Target, a DUF3299 domain-containing protein from Caulobacter: MILRRRLLTGAVALAALAPLSRARAHPGGDEQDISRDPMWAVLAATTLSQSPPDYAYQAQYPTEVRRLDGREIEISGFITPLSMERHARQFLLTRYAIDCCPENQPNELVEVLAEQPVLQQKSEQVRLRGRFQVQDNGQVGLLFRLAGAALV

Starting design, an 84-residue minibinder: MREELVKEVLRRMRRFAEENPELKDLDKRERREIFHEKAREILRERGFDLEEFDRYYEKNAERFDDLIGAGLPYLPFADFVRSQ

Here is the predicted structure of the unmutated complex.
Amino acid sequence: MILRRRLLTGAVALAALAPLSRARAHPGGDEQDISRDPMWAVLAATTLSQSPPDYAYQAQYPTEVRRLDGREIEISGFITPLSMERHARQFLLTRYAIDCCPENQPNELVEVLAEQPVLQQKSEQVRLRGRFQVQDNGQVGLLFRLAGAALV
Amino acid sequence: MREELVKEVLRRMRRFAEENPELKDLDKRERREIFHEKAREILRERGFDLEEFDRYYEKNAERFDDLIGAGLPYLPFADFVRSQ
């Protein structure tokens, strides 16, 4: 009801004929779409809460995560672009590939600030080395940053 | 003042999501369309150009899908407000 877009009925009959079904990607949903880097288990122990009236994310960082703050780490994951650029210095590194399930939670992504532009491909894991930072960006749920990052 | 508008849009979008938890069970495209309609409502109330927002949304549809899948569904709306 409140989710209804508008009062348009039947006017999109052409769109009712789905495109070629076999053109749909094979999501896989398997182990190839998950990073096995043990660092994700460490980061994912971070918990989140939201409360009225702001509903901003508030994170509780475990001691293990706090000890990483300011230190150089390596972590493997999948790229999610933040812009339309083919090579970018700012992007996300995620535990799960974005074309698959399950969806990443805020504690399963890292904002990357790379020293050099990195090809924005979404399907293969990359390994990055950089300075890990706890960041409290509760407005959008960005909990971690990897600064000065480079491909390993 | 632009940052205050960004915070307001983000707060209202977060509240909308909390009030409608069943949205997490929908396909990404369905959720994207629902968030699009809610954002249009908020932006209209704040006097933004809805035609420009709709063009931004269409041009960036893949980015919206990607950011929903990455757990940052509200980020593109904040970016739009900042760009105005």
């Amino acid at each position: 009801m409140i989710l209804r877009r508008r009062l348009l009925t039947g006017a999109v009959a052409l769109a009712a004929l789905a495109p070629l079904s076999r053109a749909r990607a094979h999501p896989g949903g398997d182990e190839q779409d998950i990073s096995r880097d043990p660092m994700w288990a460490v980061l994912a122990a971070t918990t989140l809460s939201q409360s009225p009236p702001d509903y901003a994310y508030q994170a509780q960082y475990p001691t293990e995560v706090r000890r990483l703050d300011g230190r150089e780490i390596e972590i493997s994951g999948f790229i999610t672009p933040l812009s339309m650029e083919r090579h970018a210095r700012q992007f996300l590194l995620t535990r799960y590939a974005i074309d698959c399930c399950p969806e990443n939670q805020p504690n399963e992504l890292v904002e990357v600030l790379a020293e050099q532009p990195v090809l924005q491909q979404k399907s293969e894991q990359v390994r990055l080395r950089g300075r890990f930072q706890v960041q409290d960006n509760g407005q959008v749920g960005l909990l971690f940053r990897l600064a000065g990052a480079a491909l390993v | 003042m632009r940052e205050e508008l960004v915070k307001e849009v983000l707060r209202r979008m977060r509240r909308f999501a909390e009030e409608n938890p069943e949205l997490k069970d929908l396909d990404k495209r369905e959720r994207r369309e629902i968030f699009h309609e809610k954002a249009r409502e908020i932006l209209r109330e704040r006097g933004f150009d809805l035609e420009e927002f709709d063009r931004y949304y269409e041009k960036n549809a893949e980015r919206f899908d990607d950011l929903i899948g990455a757990g940052l569904p509200y980020l593109p709306f904040a970016d739009f407000v900042r760009s105005q």

The site is mostly loops, including target residues Q50, P53 to Y57, P81 to M84, I98, D99, E103, N104, K122 and G138 to L142, with strands contributing T80, L92, T94 and L109. The structures and binding effects here are a model's educated guesses, not measurements. Each step makes one substitution in the current lead, the best design so far.

## Step 1: E33L

Q: What happens when the binder's E33, in helix 3, becomes leucine?

A: Predicted binding stays about the same. Neither residue makes steady contact with the target, so the added hydrophobic surface has no evident partner.

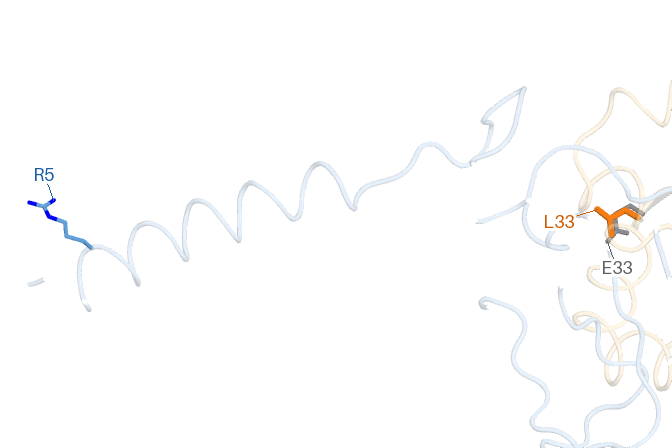
E33L near target R5, with the old side chain gray, the new one orange and target residues blue. The close-ups each come from a single predicted structure, whose polar contacts are dashed; only those that persist from model to model count as bonds in the text.

## Step 2: I34M

Q: And methionine next door, I34M?

A: The variant is predicted to bind about as tightly. Isoleucine only grazes target L3, and the flexible methionine finds no lasting contact.

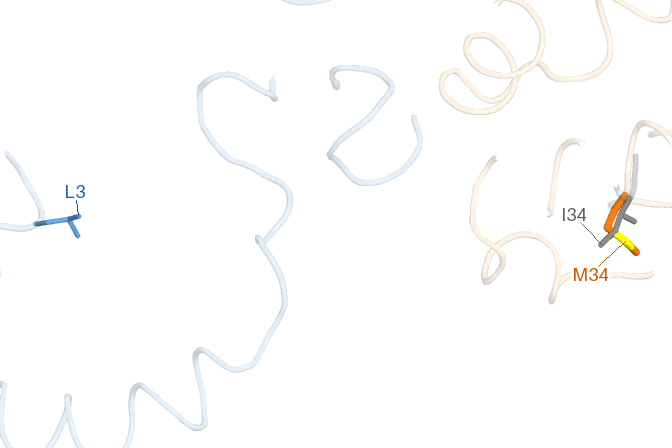
I34M beside target L3.

## Step 3: E62D

Q: Does shortening an acid in helix 4, E62D, matter?

A: Predicted binding is essentially unchanged. Glutamate forms a salt bridge with target K122 and aspartate does not, so this pairing seems dispensable.

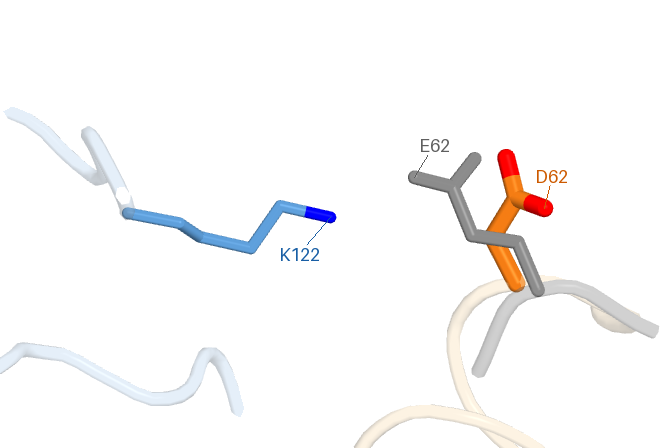
E62D with target K122.

## Step 4: E18K

Q: What about reversing a charge in helix 1, with E18K?

A: There is no clear change in predicted binding. Both side chains rest against target Y55, suggesting that their carbon stems matter more than their charges. The binder's R14 loses its salt bridge to target D54 at no apparent cost.

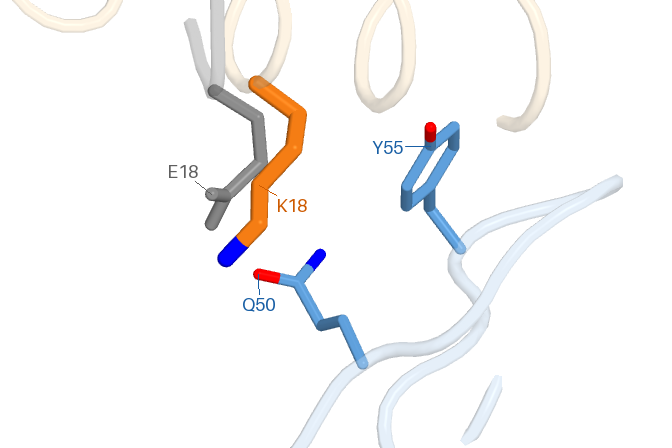
E18K with target Q50 and Y55.

## Step 5: R11N

Q: How does R11N, earlier in that helix, fare?

A: It is predicted to bind much like the current lead. Asparagine lies against target D54 as arginine does, although the binder's R14 loses its bridge to D54 and its L10 loses contact with target Q139.

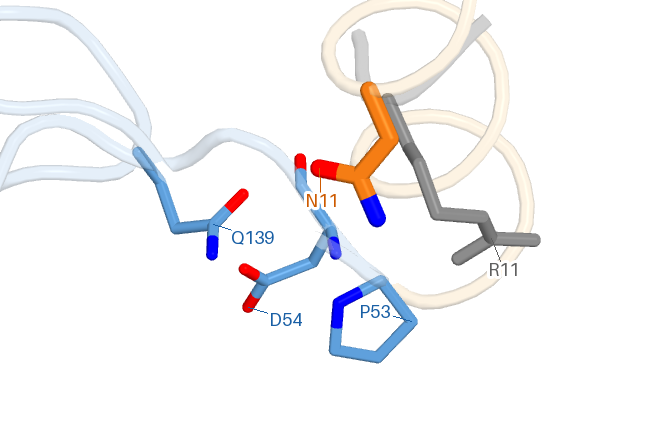
R11N with target P53, D54 and Q139.

## Step 6: E18P

Q: What does proline do at position 18?

A: E18P is predicted to bind more weakly. Proline still touches target Y55, but the binder shifts. Its R14 gains contacts with target Q50 and Y57 while losing the D54 bridge, and its G69 loses backbone hydrogen bonds to target N104. Proline lacks the amide hydrogen a helix uses, so distortion of helix 1 is a plausible cause.

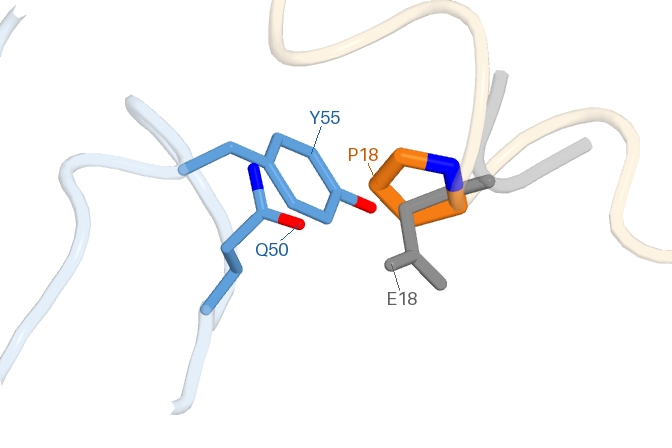
E18P with target Q50 and Y55.

## Step 7: E33D

Q: What if position 33 takes a shorter acid, E33D?

A: The prediction hardly moves. Aspartate, like glutamate, has no steady target partner, and the bridge from binder R14 to target D54 again disappears without evident penalty.

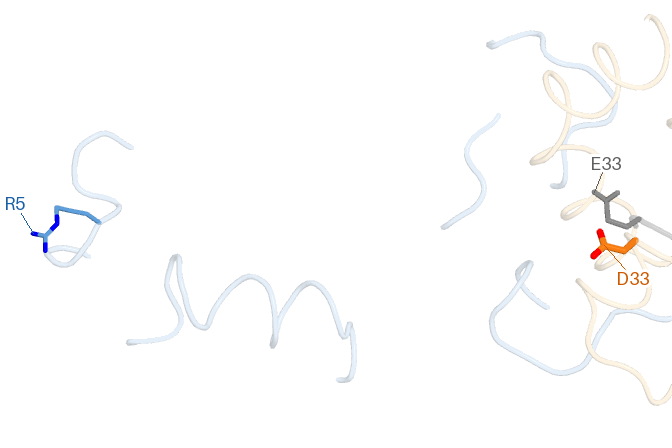
E33D near target R5.

## Step 8: E37D

Q: And the same shortening one turn along helix 3, E37D?

A: Binding is predicted to hold level. Neither acid engages the target steadily, and R14 once more lets go of target D54. The starting design remains the current lead.

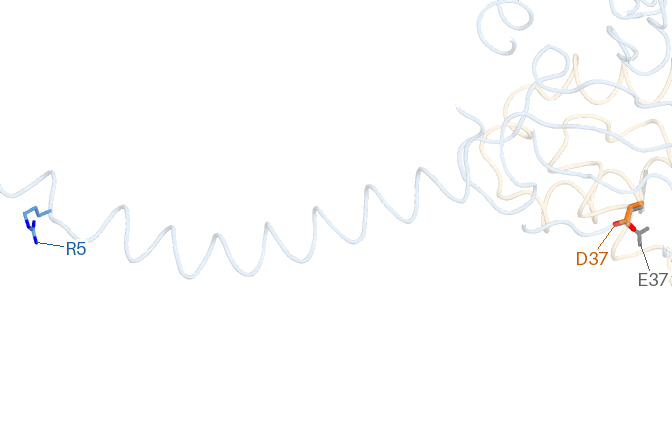
E37D near target R5.

## Step 9: L10N

Q: What follows from making helix 1 more polar with L10N?

A: The design is predicted to bind far more weakly. Leucine sits against target Q139, whereas with asparagine the model cannot place the binder reliably. Step 5 loses that contact harmlessly, so leucine may also support the binder's own fold.

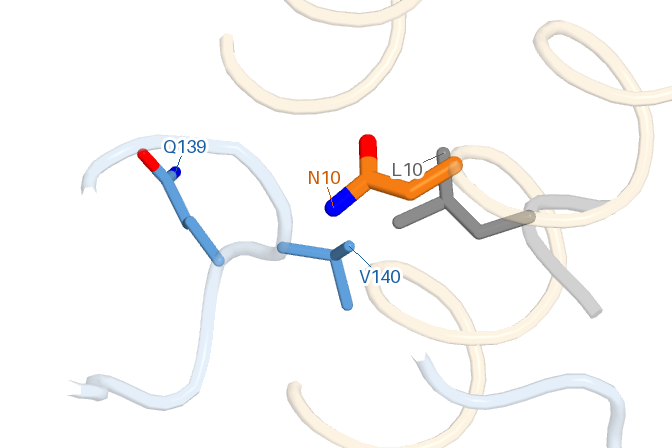
L10N with target Q139 and V140.

## Step 10: E18I

Q: How does a branched hydrophobic residue do at position 18?

A: E18I is predicted to bind more tightly and becomes the current lead. Isoleucine keeps the contact with target Y55 and adds Q50, while the binder's R14 gains target Y57 and gives up the D54 bridge. A compact nonpolar group probably fits beside the tyrosine ring better than either charged chain.

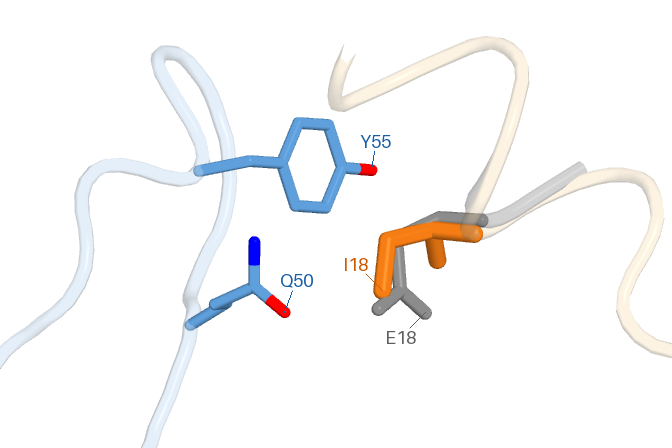
E18I with target Q50 and Y55.

## Step 11: K28Q

Q: What comes of removing a charge from helix 3 with K28Q?

A: The model predicts that it binds more weakly. In the current lead, lysine only brushes target I98 and D99. Glutamine hydrogen-bonds to the I98 backbone, but the binder's R63 no longer lies against target L82. Positive charge near the acidic D99 may be worth more than that hydrogen bond.

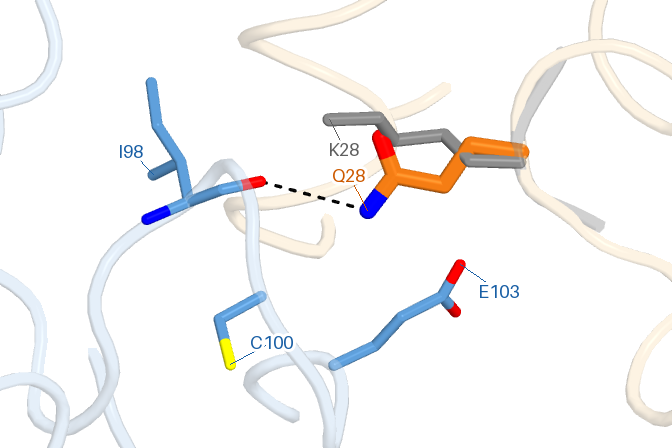
K28Q with target I98, C100 and E103, the old binder overlaid on the new pose.

## Step 12: R31K

Q: Does it matter which basic residue sits at position 31 of helix 3?

A: R31K is predicted to bind about equally well, and is not carried forward. Lysine preserves arginine's salt bridge with target E103, while the binder's R14 and Y74 both lose contact with target Y57.

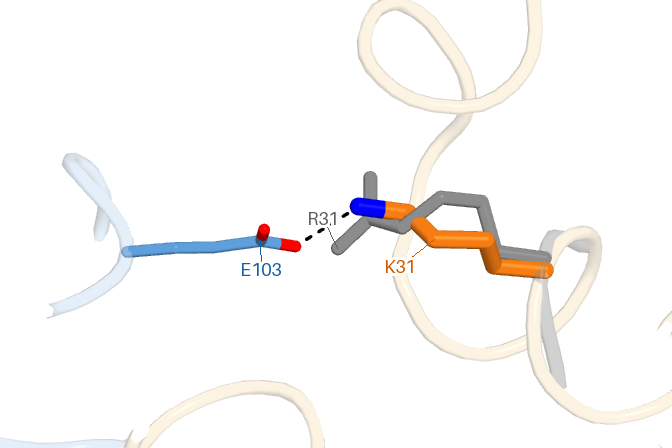
R31K with target E103.

## Step 13: D66N

Q: The binder's D66, in helix 4, lies near the target's like-charged D99, so what does D66N do?

A: It is predicted to bind more weakly. Asparagine stays against target I98, but the salt bridge to target K122 becomes a plain hydrogen bond. The binder also loses contacts from R63 to L82 and L72 to L92, and G69's bond to the N104 backbone. Attraction to K122 seems to outweigh repulsion from D99.

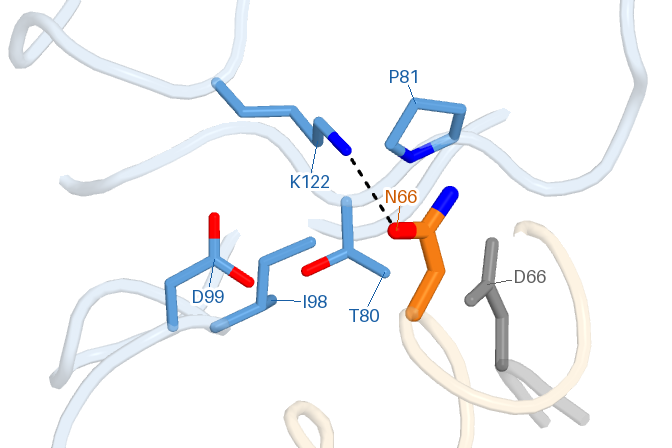
D66N with target T80, P81, I98, D99 and K122.

## Step 14: I18L

Q: What happens when I18 is exchanged for its isomer, leucine?

A: With I18L, the binder is expected to bind more weakly. Both residues touch target Q50 and Y55, so the contacts do not explain the difference. Isoleucine's branch close to the backbone may give a closer fit.

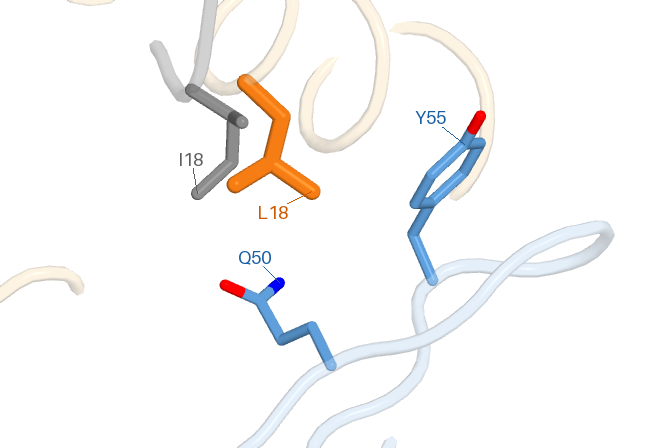
I18L with target Q50 and Y55.

## Step 15: R14W

Q: What about a large aromatic ring in helix 1, R14W?

A: This variant is predicted to bind far more weakly. Arginine hydrogen-bonds to the backbones of target D54, Y55 and Q139, and lies against Y55, A56, Y57 and Q139. Tryptophan touches Y57 and P106 but makes none of those hydrogen bonds. Arginine's spread of donors probably ties these target loops to the binder in a way the ring cannot.

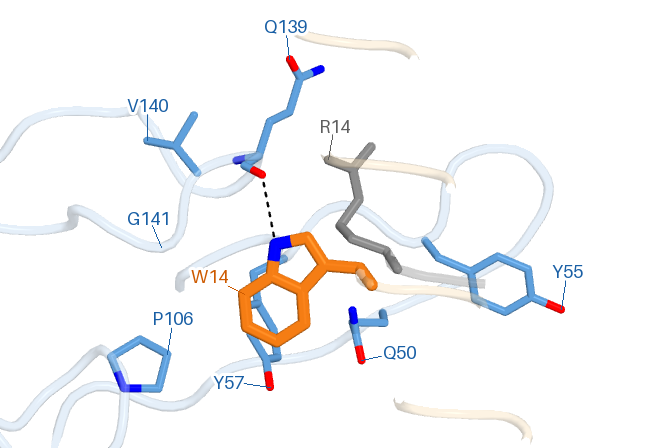
R14W with target Q50, Y55, Y57, P106, Q139, V140 and G141.

## Step 16: L72Y

Q: How does L72Y, in the loop after helix 4, turn out?

A: It is predicted to bind more weakly. Leucine nestles among target L92, L109, G141 and L142. Tyrosine keeps these and adds V140, including a hydrogen bond to its backbone, but the binder's G69 loses its bond to the N104 backbone and Y74 leaves target Y57. The larger ring may nudge its neighbours out of place.

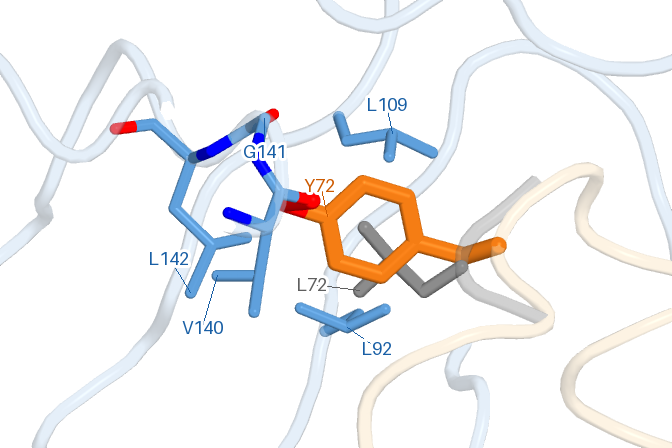
L72Y with target L92, L109, V140, G141 and L142, the old binder overlaid on the new pose.

## Step 17: L75K

Q: What does a positive charge in helix 5, L75K, bring?

A: The design is predicted to bind more tightly and takes over as the current lead. Leucine only skims target L82 and V140, whereas lysine settles against L82, perhaps because its long stem reaches further while its tip stays in water. Meanwhile, the binder's R63 releases L82, Y74 leaves target Y57, and L10 gains target V140.

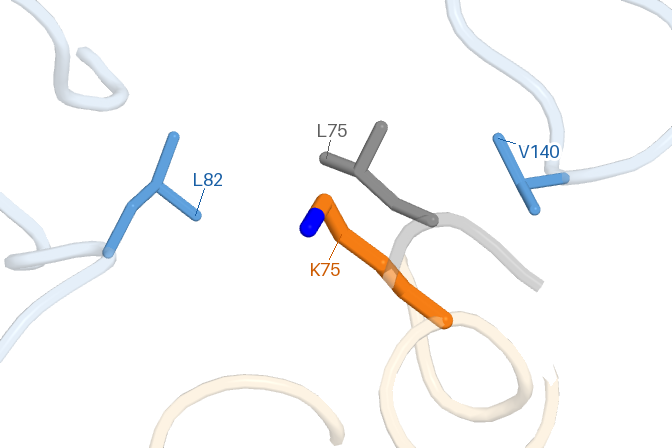
L75K with target L82 and V140.

## Step 18: R31K

Q: What does R31K do with K75 now in place?

A: This time it is predicted to bind more tightly, and it is kept. The salt bridge to target E103 persists. The binder's R63 gains target S83 and Y74 regains Y57, while L10 loses V140 and L72 loses G141. These shifts offer no clear cause, but the contrast with step 12 suggests that a substitution's effect depends on the surrounding sequence.

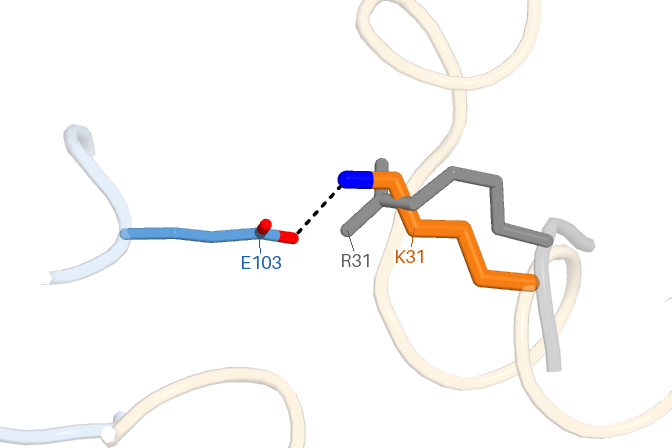
R31K with target E103.

## What this target wants

The best design carries E18I, R31K and L75K. It has a confidently modelled interface and is predicted to bind far more tightly than the starting design.

Final sequence: MREELVKEVLRRMRRFAIENPELKDLDKREKREIFHEKAREILRERGFDLEEFDRYYEKNAERFDDLIGAGLPYKPFADFVRSQ

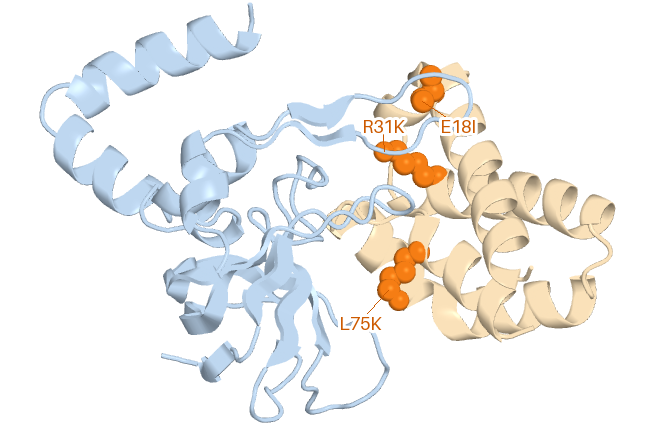
The final complex, with the target pale blue, the binder pale orange and side chains that differ from the start as orange spheres.

In helix 1, the predictions favor leucine at binder position 10, arginine at 14 to hydrogen-bond with the target's loop backbones, and isoleucine at 18 against target Q50 and Y55. They also favor leucine at 72 among target L92, L109 and L142, and lysine at 75 along L82.

The preferred charges complement the target's: lysine at 28 near D99, a basic residue at 31 facing E103 (lysine when K75 is present), and aspartate at 66 facing K122. Positions 11, 33, 34, 37 and 62 tolerate the substitutions tried.

The predictions argue against asparagine at 10, proline or leucine in place of I18, neutral amides at 28 and 66, and bulky aromatic rings at 14 and 72. They also caution against new contacts that displace existing ones, since G69's bond to the target's N104 backbone is missing from several variants predicted to bind more weakly.